The target is a serine aminopeptidase S33 domain-containing protein from Acidobacteriota, or possibly one domain of it.

Target sequence: MLVDLPAGRPRAGVVFAHPLPTEGGTMHTKVVYQSAKALARIGCVVLRFNFRGVGLSAGTWDRGRGELDDYRAALAFMAEQHPGLEIWAAGFSFGAYIATTAGADDERVCALIAIAPPVDRYEFASVKLSEKPKFIIHGERDELISITLVRHFYAQLREPRELVEIDRANHLFDGQASEVGEALVDLLEDFSCTKP

The starting binder is an 87-residue minibinder: QFERRMYADASAAFTTPSGSQIAAYIYDDSDGILVAVEILRDGVQIAVQAEFVDDEIVDSNLEGLTDEELAVLDSFLAEYRREKAAQ

The predicted pose of the binder on its target:
């Protein structure tokens, strides 16, 4: 695992889930890397980890079930290392599904961050029912998960909710991964779960 | 030679002569190249990254690598660049 530290005392902890393991997703994927660096800049401690069977992690792909357990273990670790710190659940693509699903149902998590959520492949049922602050970032020209479907998904979410569309960006945010980081800064630098 | 996947432009696995297990990845786009390496050495896991923009290092943390492990990383990156140039 990797921990990205802020310059001063952490104001929030972020547990960041990477994209689809079967397609080469790791905690090093560019969007994950750039997002972690950006979140650290605004005062977050960011935990990056590999799901089971990714990189040198033991085990094998479990089609989302075991990966939910891996995420919950990372949440428990963050909470143990930083008692009392507010925790935000974040992920990219498949990782957005895992993080927001686990985070919606976990009392330790107070905010949900989804980058390029695969809304046509998973139901996100617990996310749709959640009243936790929800932050969605999506590429306007995402060729895998249409921006039109994400706008429809967004309309079904309860408040608080925010959607940022990255102009001209595809699913991988090729050449624009840093713009995802800047969108996170814009959305979250003045945000806190304890200050509605 | 190298596996190309949706989220990684190259990936490969290596074992050094001294027995370090290495998983290596390249993420290449118009913003630059990120080389990432995970190492299992004697039951200890190490993760390092190096970011290149216009073939210049702009960020890296390679201090924990042995000379063997660095040689693997250098060879992996060089082979990737050679194959990319031939496309």
């Amino acid at each position: 695992m990797l921990v990205d530290l802020p310059a001063g005392r952490p104001r929030a902890g972020v547990v960041f889930a990477h994209p689809l393991p079967t397609e080469g997703g790791t905690m090093h994927t560019k969007v994950v890397y750039q997002s972690a660096k950006a979140l650290a800049r605004i005062g977050c401690v960011v935990l990056r980890f590999n799901f089971r069977g990714v990189g040198l992690s033991a085990g094998t792909w479990d089609r989302g079930r075991g990966e939910l357990d891996d995420y919950r273990a990372a949440l428990a670790f963050m909470a143990e290392q930083h008692p009392g710190l507010e925790i935000w659940a974040a992920g990219f693509s498949f990782g957005a599904y895992i993080a927001t699903t686990a985070g919606a149902d976990d009392e330790r998590v107070c905010a949900l961050i989804a980058i390029a959520p695969p809304v046509d492949r998973y139901e996100f049922a617990s996310v749709k029912l959640s009243e936790k602050p929800k932050f969605i970032i999506h590429g306007e020209r995402d060729e895998l998960i249409s921006i039109t479907l994400v706008r429809h998904f967004y309309a079904q979410l309860r408040e608080p909710r925010e959607l940022v569309e990255i102009d001209r960006a595809n699913h991988l945010f090729d050449g624009q991964a840093s713009e995802v980081g800047e969108a996170l800064v814009d959305l979250l630098e003045d945000f806190s779960c304890t200050k509605p | 030679q190298f596996e190309r996947r949706m989220y990684a432009d190259a990936s490969a696995a290596f074992t050094t002569p001294s027995g370090s297990q290495i998983a290596a990845y390249i993420y290449d786009d118009s913003d630059g190249i990120l080389v990432a390496v995970e190492i299992l050495r004697d039951g200890v896991q190490i993760a390092v990254q190096a970011e290149f923009v216009d073939d210049e290092i702009v960020d890296s943390n390679l201090e924990g690598l042995t000379d063997e492990e660095l040689a693997v990383l250098d060879s992996f990156l060089a082979e990737y660049r050679r194959e990319k140039a031939a496309q």

The site on the target is made largely of loops, including E23 to T29, G55 and L56, and the stretch around H171 and G175, with K30 and Y33 presented by a helix. The binder meets it with strands and loops. Each variant is compared with the baseline, the best design up to that point. All structures and binding effects here are computed, not measured in a laboratory.

Is the A47V variant predicted to bind the target worse? No, about equally. On the binder's fourth strand, A47 rests against target L2. Valine keeps that contact and also reaches target M27, but the extra nonpolar contact brings no evident benefit, so alanine stays.

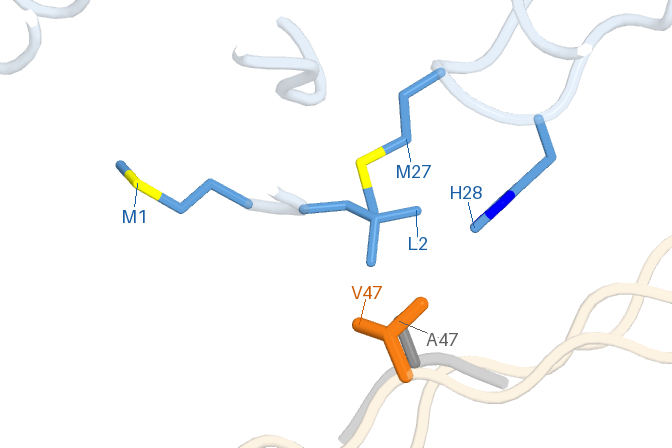
A47V beside target M1, L2, M27 and H28, with the old side chain gray, the new one orange and target residues blue. In every panel, a dashed line is a polar contact in that particular model; some don't hold up in repeat predictions, and the text doesn't count them.

Would E38V/A47M strengthen the binder's predicted grip? No, it weakens it greatly. On the third strand, E38 hydrogen-bonds to target H28, N50 and the backbone of L56, which valine's side chain cannot do. Methionine also adds bulk near target L2. The variant cannot be placed reliably on the target, and the loss cannot be assigned to either mutation alone. Both are dropped.

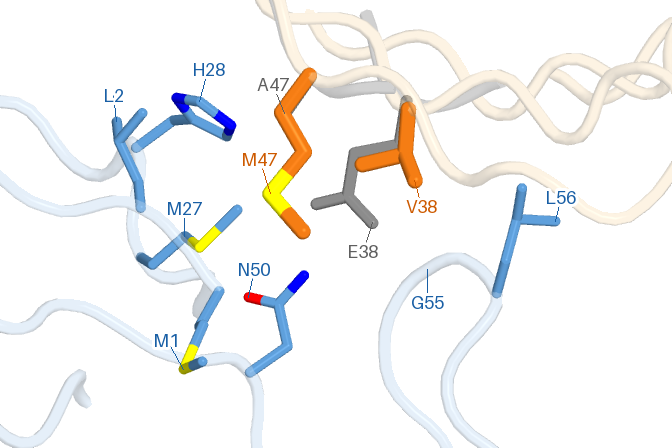
E38V/A47M with target L2, M27, H28, N50 and L56.

Does Y7T leave predicted binding increased, decreased or unchanged? Essentially unchanged. The binder's loop residue Y7 nestles among target P19, E23 to G25, T29, F92 and L172, and hydrogen-bonds to S93 and H171. Threonine only grazes E23 and G24, and binder M6 loses its backbone bond to E23. New contacts from binder F2 to target L144 and binder R5 to target L172 may compensate, though they hardly explain so even a result. Tyrosine stays.

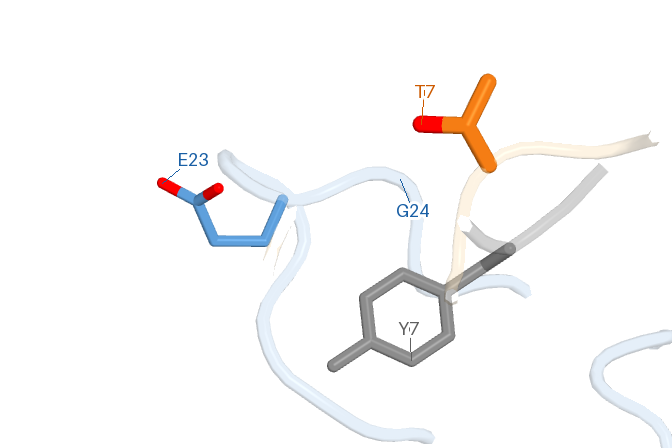
Y7T near target E23 and G24, with the old binder laid onto the new pose.

The claim is that A36N makes a better binder than the baseline. Do the predictions agree? They disagree; it binds worse. On the third strand, A36 lays its methyl group against target H28. The larger, polar asparagine may not fit there, although the variant's pose is too uncertain to show this. Alanine is kept.

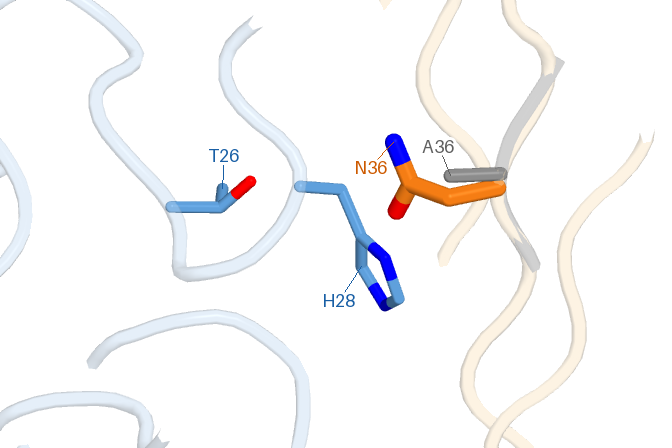
A36N beside target T26 and H28.

Is this binder improved by D31E? It appears so; predicted binding strengthens. In a binder loop, D31 touches only target G175. Glutamate, one carbon longer, also lies against Q176 and hydrogen-bonds to the backbones of A177 and S178 and to the S178 side chain. The added reach probably lets the carboxylate meet backbone NH groups at the start of a target helix, a favorable place for negative charge. D31E joins the baseline.

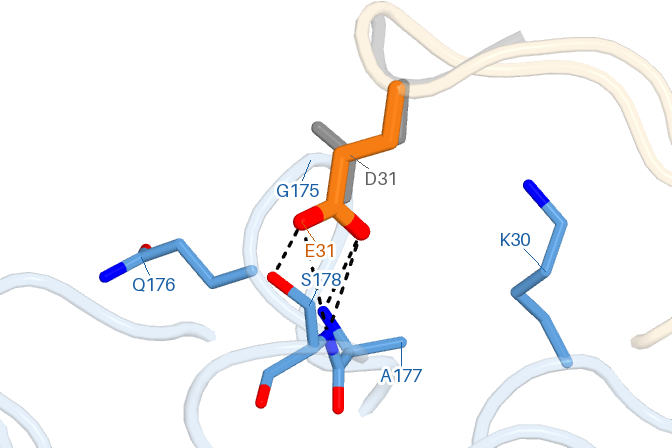
D31E with target K30, G175, Q176, A177 and S178.

Is the E38D variant expected to bind worse? No, better. Aspartate keeps the hydrogen bonds to target H28 and N50 and the contact with L56, while giving up M27 and the bond to the L56 backbone. The contacts alone do not explain the gain; perhaps a shorter side chain holds the same partners at less cost in flexibility. E38D is carried forward.

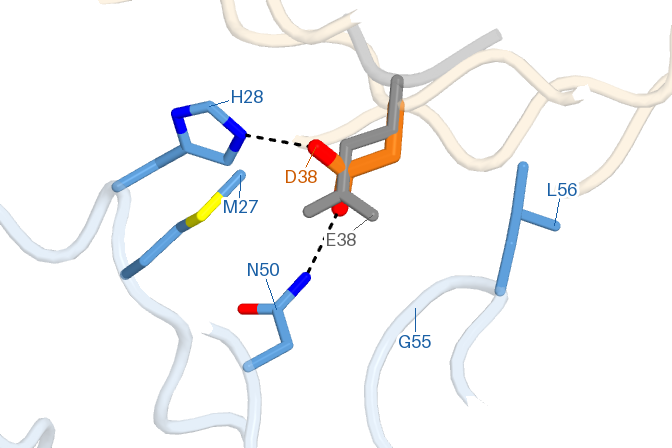
E38D among target M27, H28, N50, G55 and L56.

Would D38N tighten the modelled grip? No, binding stays roughly where it was. Like aspartate, asparagine hydrogen-bonds to target H28 and N50 and leans on L56. This suggests that length and hydrogen bonding matter more here than negative charge. The baseline keeps D38.

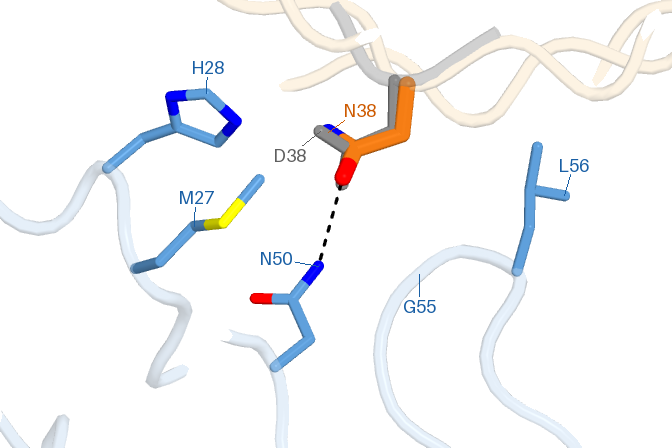
D38N among target M27, H28, N50, G55 and L56.

With A13R, is computed binding increased, decreased or unchanged? Increased. On the first strand, A13 makes no lasting contact with the target. Arginine is long enough to hydrogen-bond to the backbone of target G55, plausibly adding an anchor where there was none. Elsewhere, binder E31 settles against target S178, and binder L34 loses touch with target K30. A13R enters the baseline.

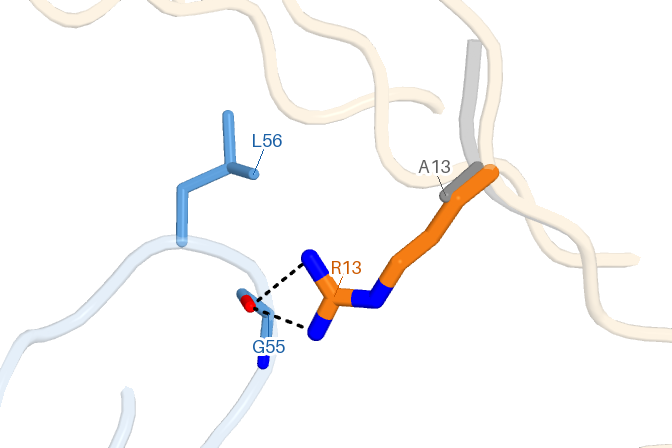
A13R near target G55 and L56.

Suppose A47L is claimed to beat the baseline. Does the claim hold? No; it is predicted to bind worse. Leucine extends alanine's contact with target L2 to M1 and M27, so lost contact is not the explanation. Since valine is tolerated here, the larger leucine may be crowding a tight space. A47 remains.

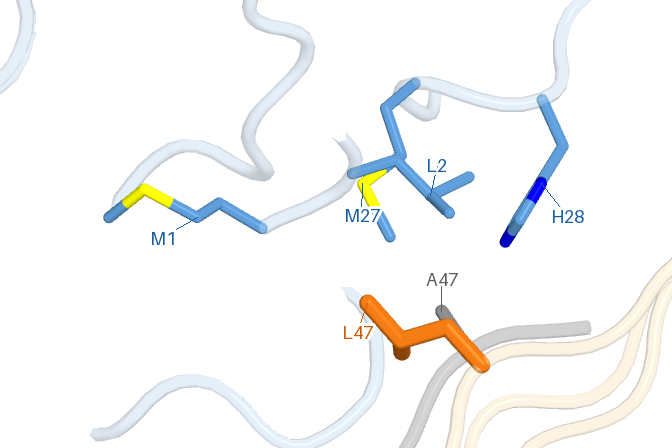
A47L beside target M1, L2, M27 and H28.

Does Y7I improve the binder? It appears not; predicted binding worsens. Isoleucine keeps much of tyrosine's packing but loses target F92 and H171 and the hydrogen bond to S93. Binder M6 also lets go of target E23, L144 and L172. Losing the ring cannot be the whole reason, since threonine is tolerated in an earlier baseline; the wider disturbance of M6 may be the difference. Y7 is retained.

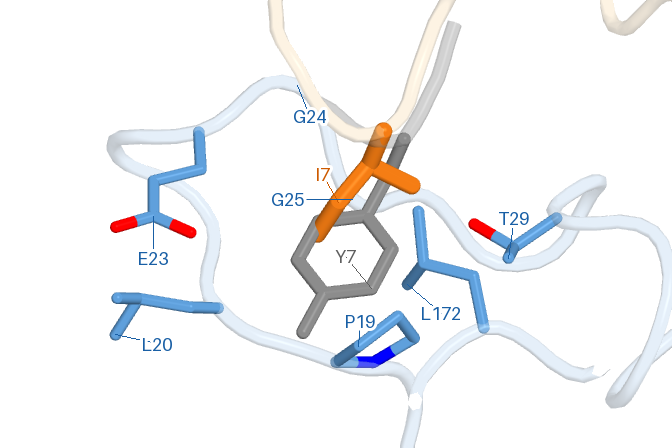
Y7I among target P19, L20, E23, G24, G25, T29 and L172.

Is the R13H/D29Q variant predicted to bind worse? Yes, far worse. Histidine preserves arginine's bond to the backbone of target G55. On the second strand, D29 forms a salt bridge with target K30 and a hydrogen bond to the G175 backbone. Glutamine escapes the nearby negative charge of target D174 but loses both links, merely resting against K30. Binder Y27 also loses target K30, and binder E31 loses target Q176 and A177. The contacts point toward D29Q, but neither mutation is tested alone, and neither is kept.

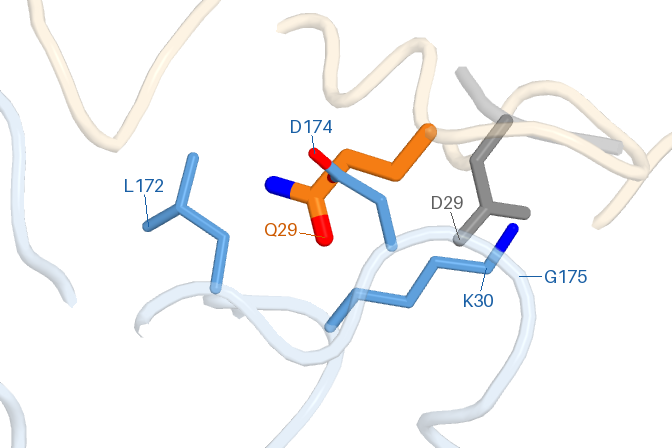
D29Q with target K30, L172, D174 and G175.

Would D59S strengthen the computed hold on the target? No, it stays about the same. On the fifth strand, D59 hydrogen-bonds to target Y33 and forms a salt bridge with K37, whereas serine only brushes Y33. These polar links may be worth little overall, as often happens where water competes for them. D59 stays.

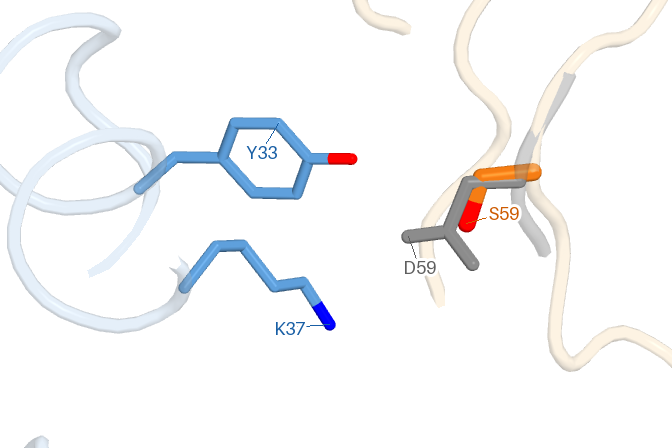
D59S beside target Y33 and K37.

Does Q21M/D59Q raise predicted binding, lower it or leave it unchanged? It leaves it about unchanged. At position 21 on the second strand, glutamine and methionine both just skim target L56. Q59 keeps the bond to target Y33 and replaces the K37 salt bridge with a hydrogen bond and packing, again suggesting that charge is dispensable here. Neither mutation is adopted.

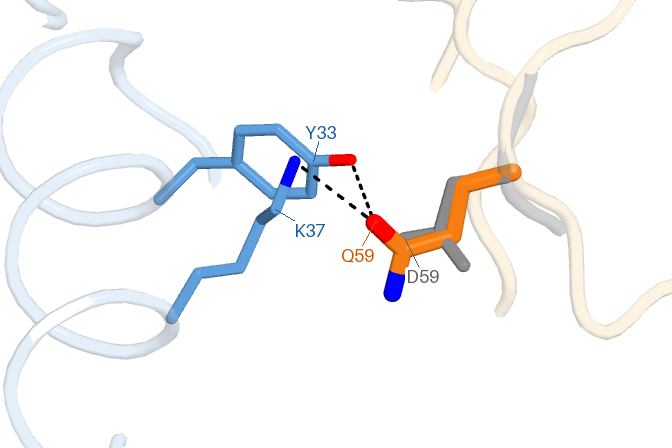
D59Q beside target Y33 and K37.

Is it fair to claim that Y7F binds better than the baseline? No; the prediction is about equal. Phenylalanine keeps the backbone bond to target E23 and all the packing except T29, but has no hydroxyl to bond with S93 and H171. Binder R5 gains a bond to the target T22 backbone, and binder L34 regains target K30. The hydroxyl's bonds seem either minor or offset by these gains. Tyrosine remains.

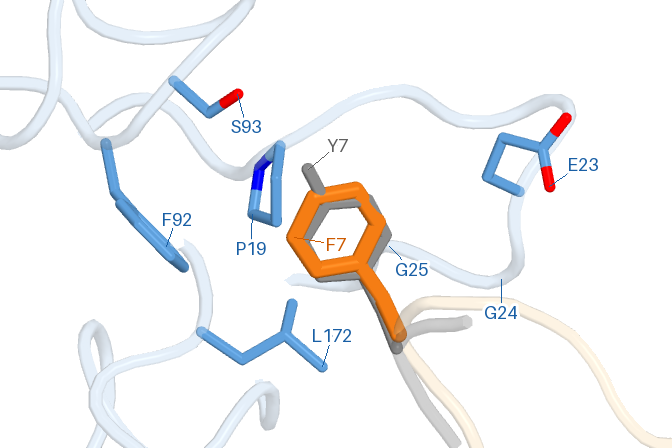
Y7F among target P19, E23, G24, G25, F92, S93 and L172.

Is the binder improved by Q21I? It appears not; modelled binding hardly changes. Isoleucine, like glutamine, makes only glancing contact with target L56. The position is probably too peripheral for a hydrophobic side chain to bury much surface, and Q21 stays.

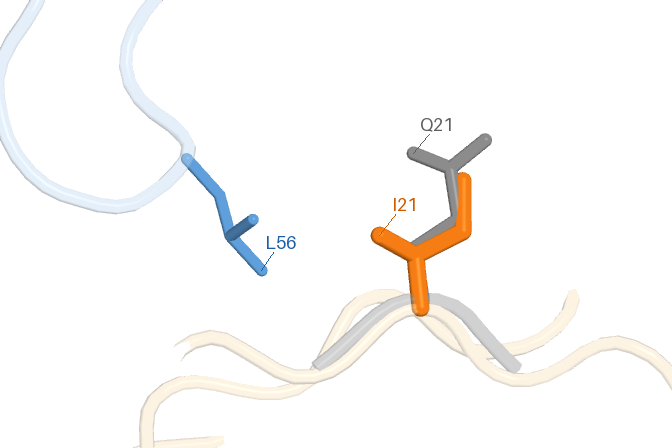
Q21I near target L56.

Should the R5S variant be expected to bind worse? No, better. In the binder loop that carries Y7, R5 lies against target E23 and G24. Serine trades that packing for a hydrogen bond to the E23 backbone, and binder M6 gains contact with E23, although binder E31 loses its packing against target S178. A small polar residue may let the loop seat more closely. R5S is carried forward.

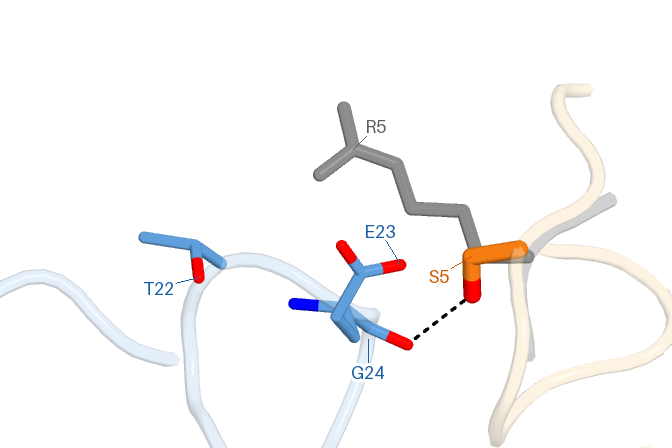
R5S with target T22, E23 and G24.

Would Y27F/V37M strengthen the predicted grip? Yes, it does. On the second strand, phenylalanine gives up tyrosine's hydrogen bond to target T26 but still lies across H28, T29 and K30. On the third, M37 only grazes H28, as valine does. Binder Y25 gains contact with target H28, and binder E31 packs against target S178 again. A subtle reseating may explain the gain, but neither mutation can be credited alone. Both are kept.

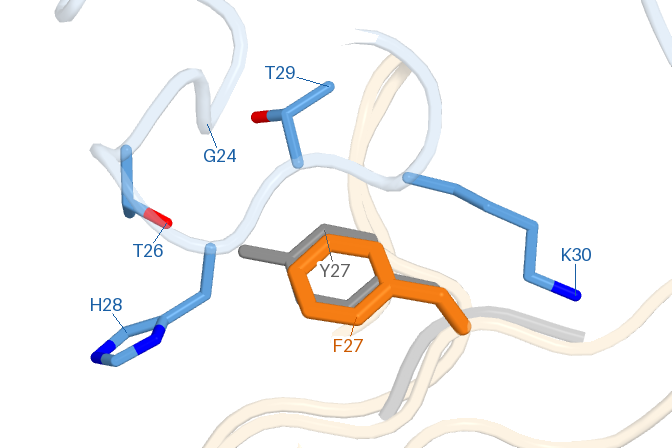
Y27F among target G24, T26, H28, T29 and K30.

The best design overall carries R5S/A13R/Y27F/D31E/V37M/E38D. It has a confidently modelled interface and is predicted to bind far better than the starting design.

Final sequence: QFERSMYADASARFTTPSGSQIAAYIFDDSEGILVAMDILRDGVQIAVQAEFVDDEIVDSNLEGLTDEELAVLDSFLAEYRREKAAQ

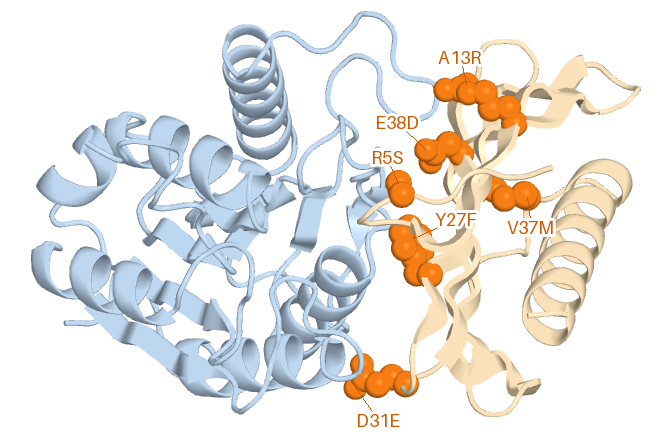
The whole final complex, with the target pale blue, the binder pale orange and side chains that differ from the start as orange spheres.

Against this target, the predictions favor polar side chains whose length matches their partners. On the binder, that means glutamate at 31 for target A177 and S178, aspartate or asparagine at 38 for target H28 and N50, arginine at 13 for the target G55 backbone, and serine at 5 for the target E23 backbone. Aspartate at 29, facing target K30 and G175, looks worth preserving, and F27 with M37 is favored, though both lessons rest on paired mutations.

The modelled packing comes largely from binder M6 and Y7 near target L172, and from the binder's aromatic rings at 25 and 27 around target H28. Position 7 accepts phenylalanine and, in the starting design, threonine, while positions 21 and 59 are indifferent to the changes tried. The predictions favor keeping 36 and 47 small, and they count against asparagine at 36, leucine at 47, isoleucine at 7, and the pairs E38V/A47M and R13H/D29Q.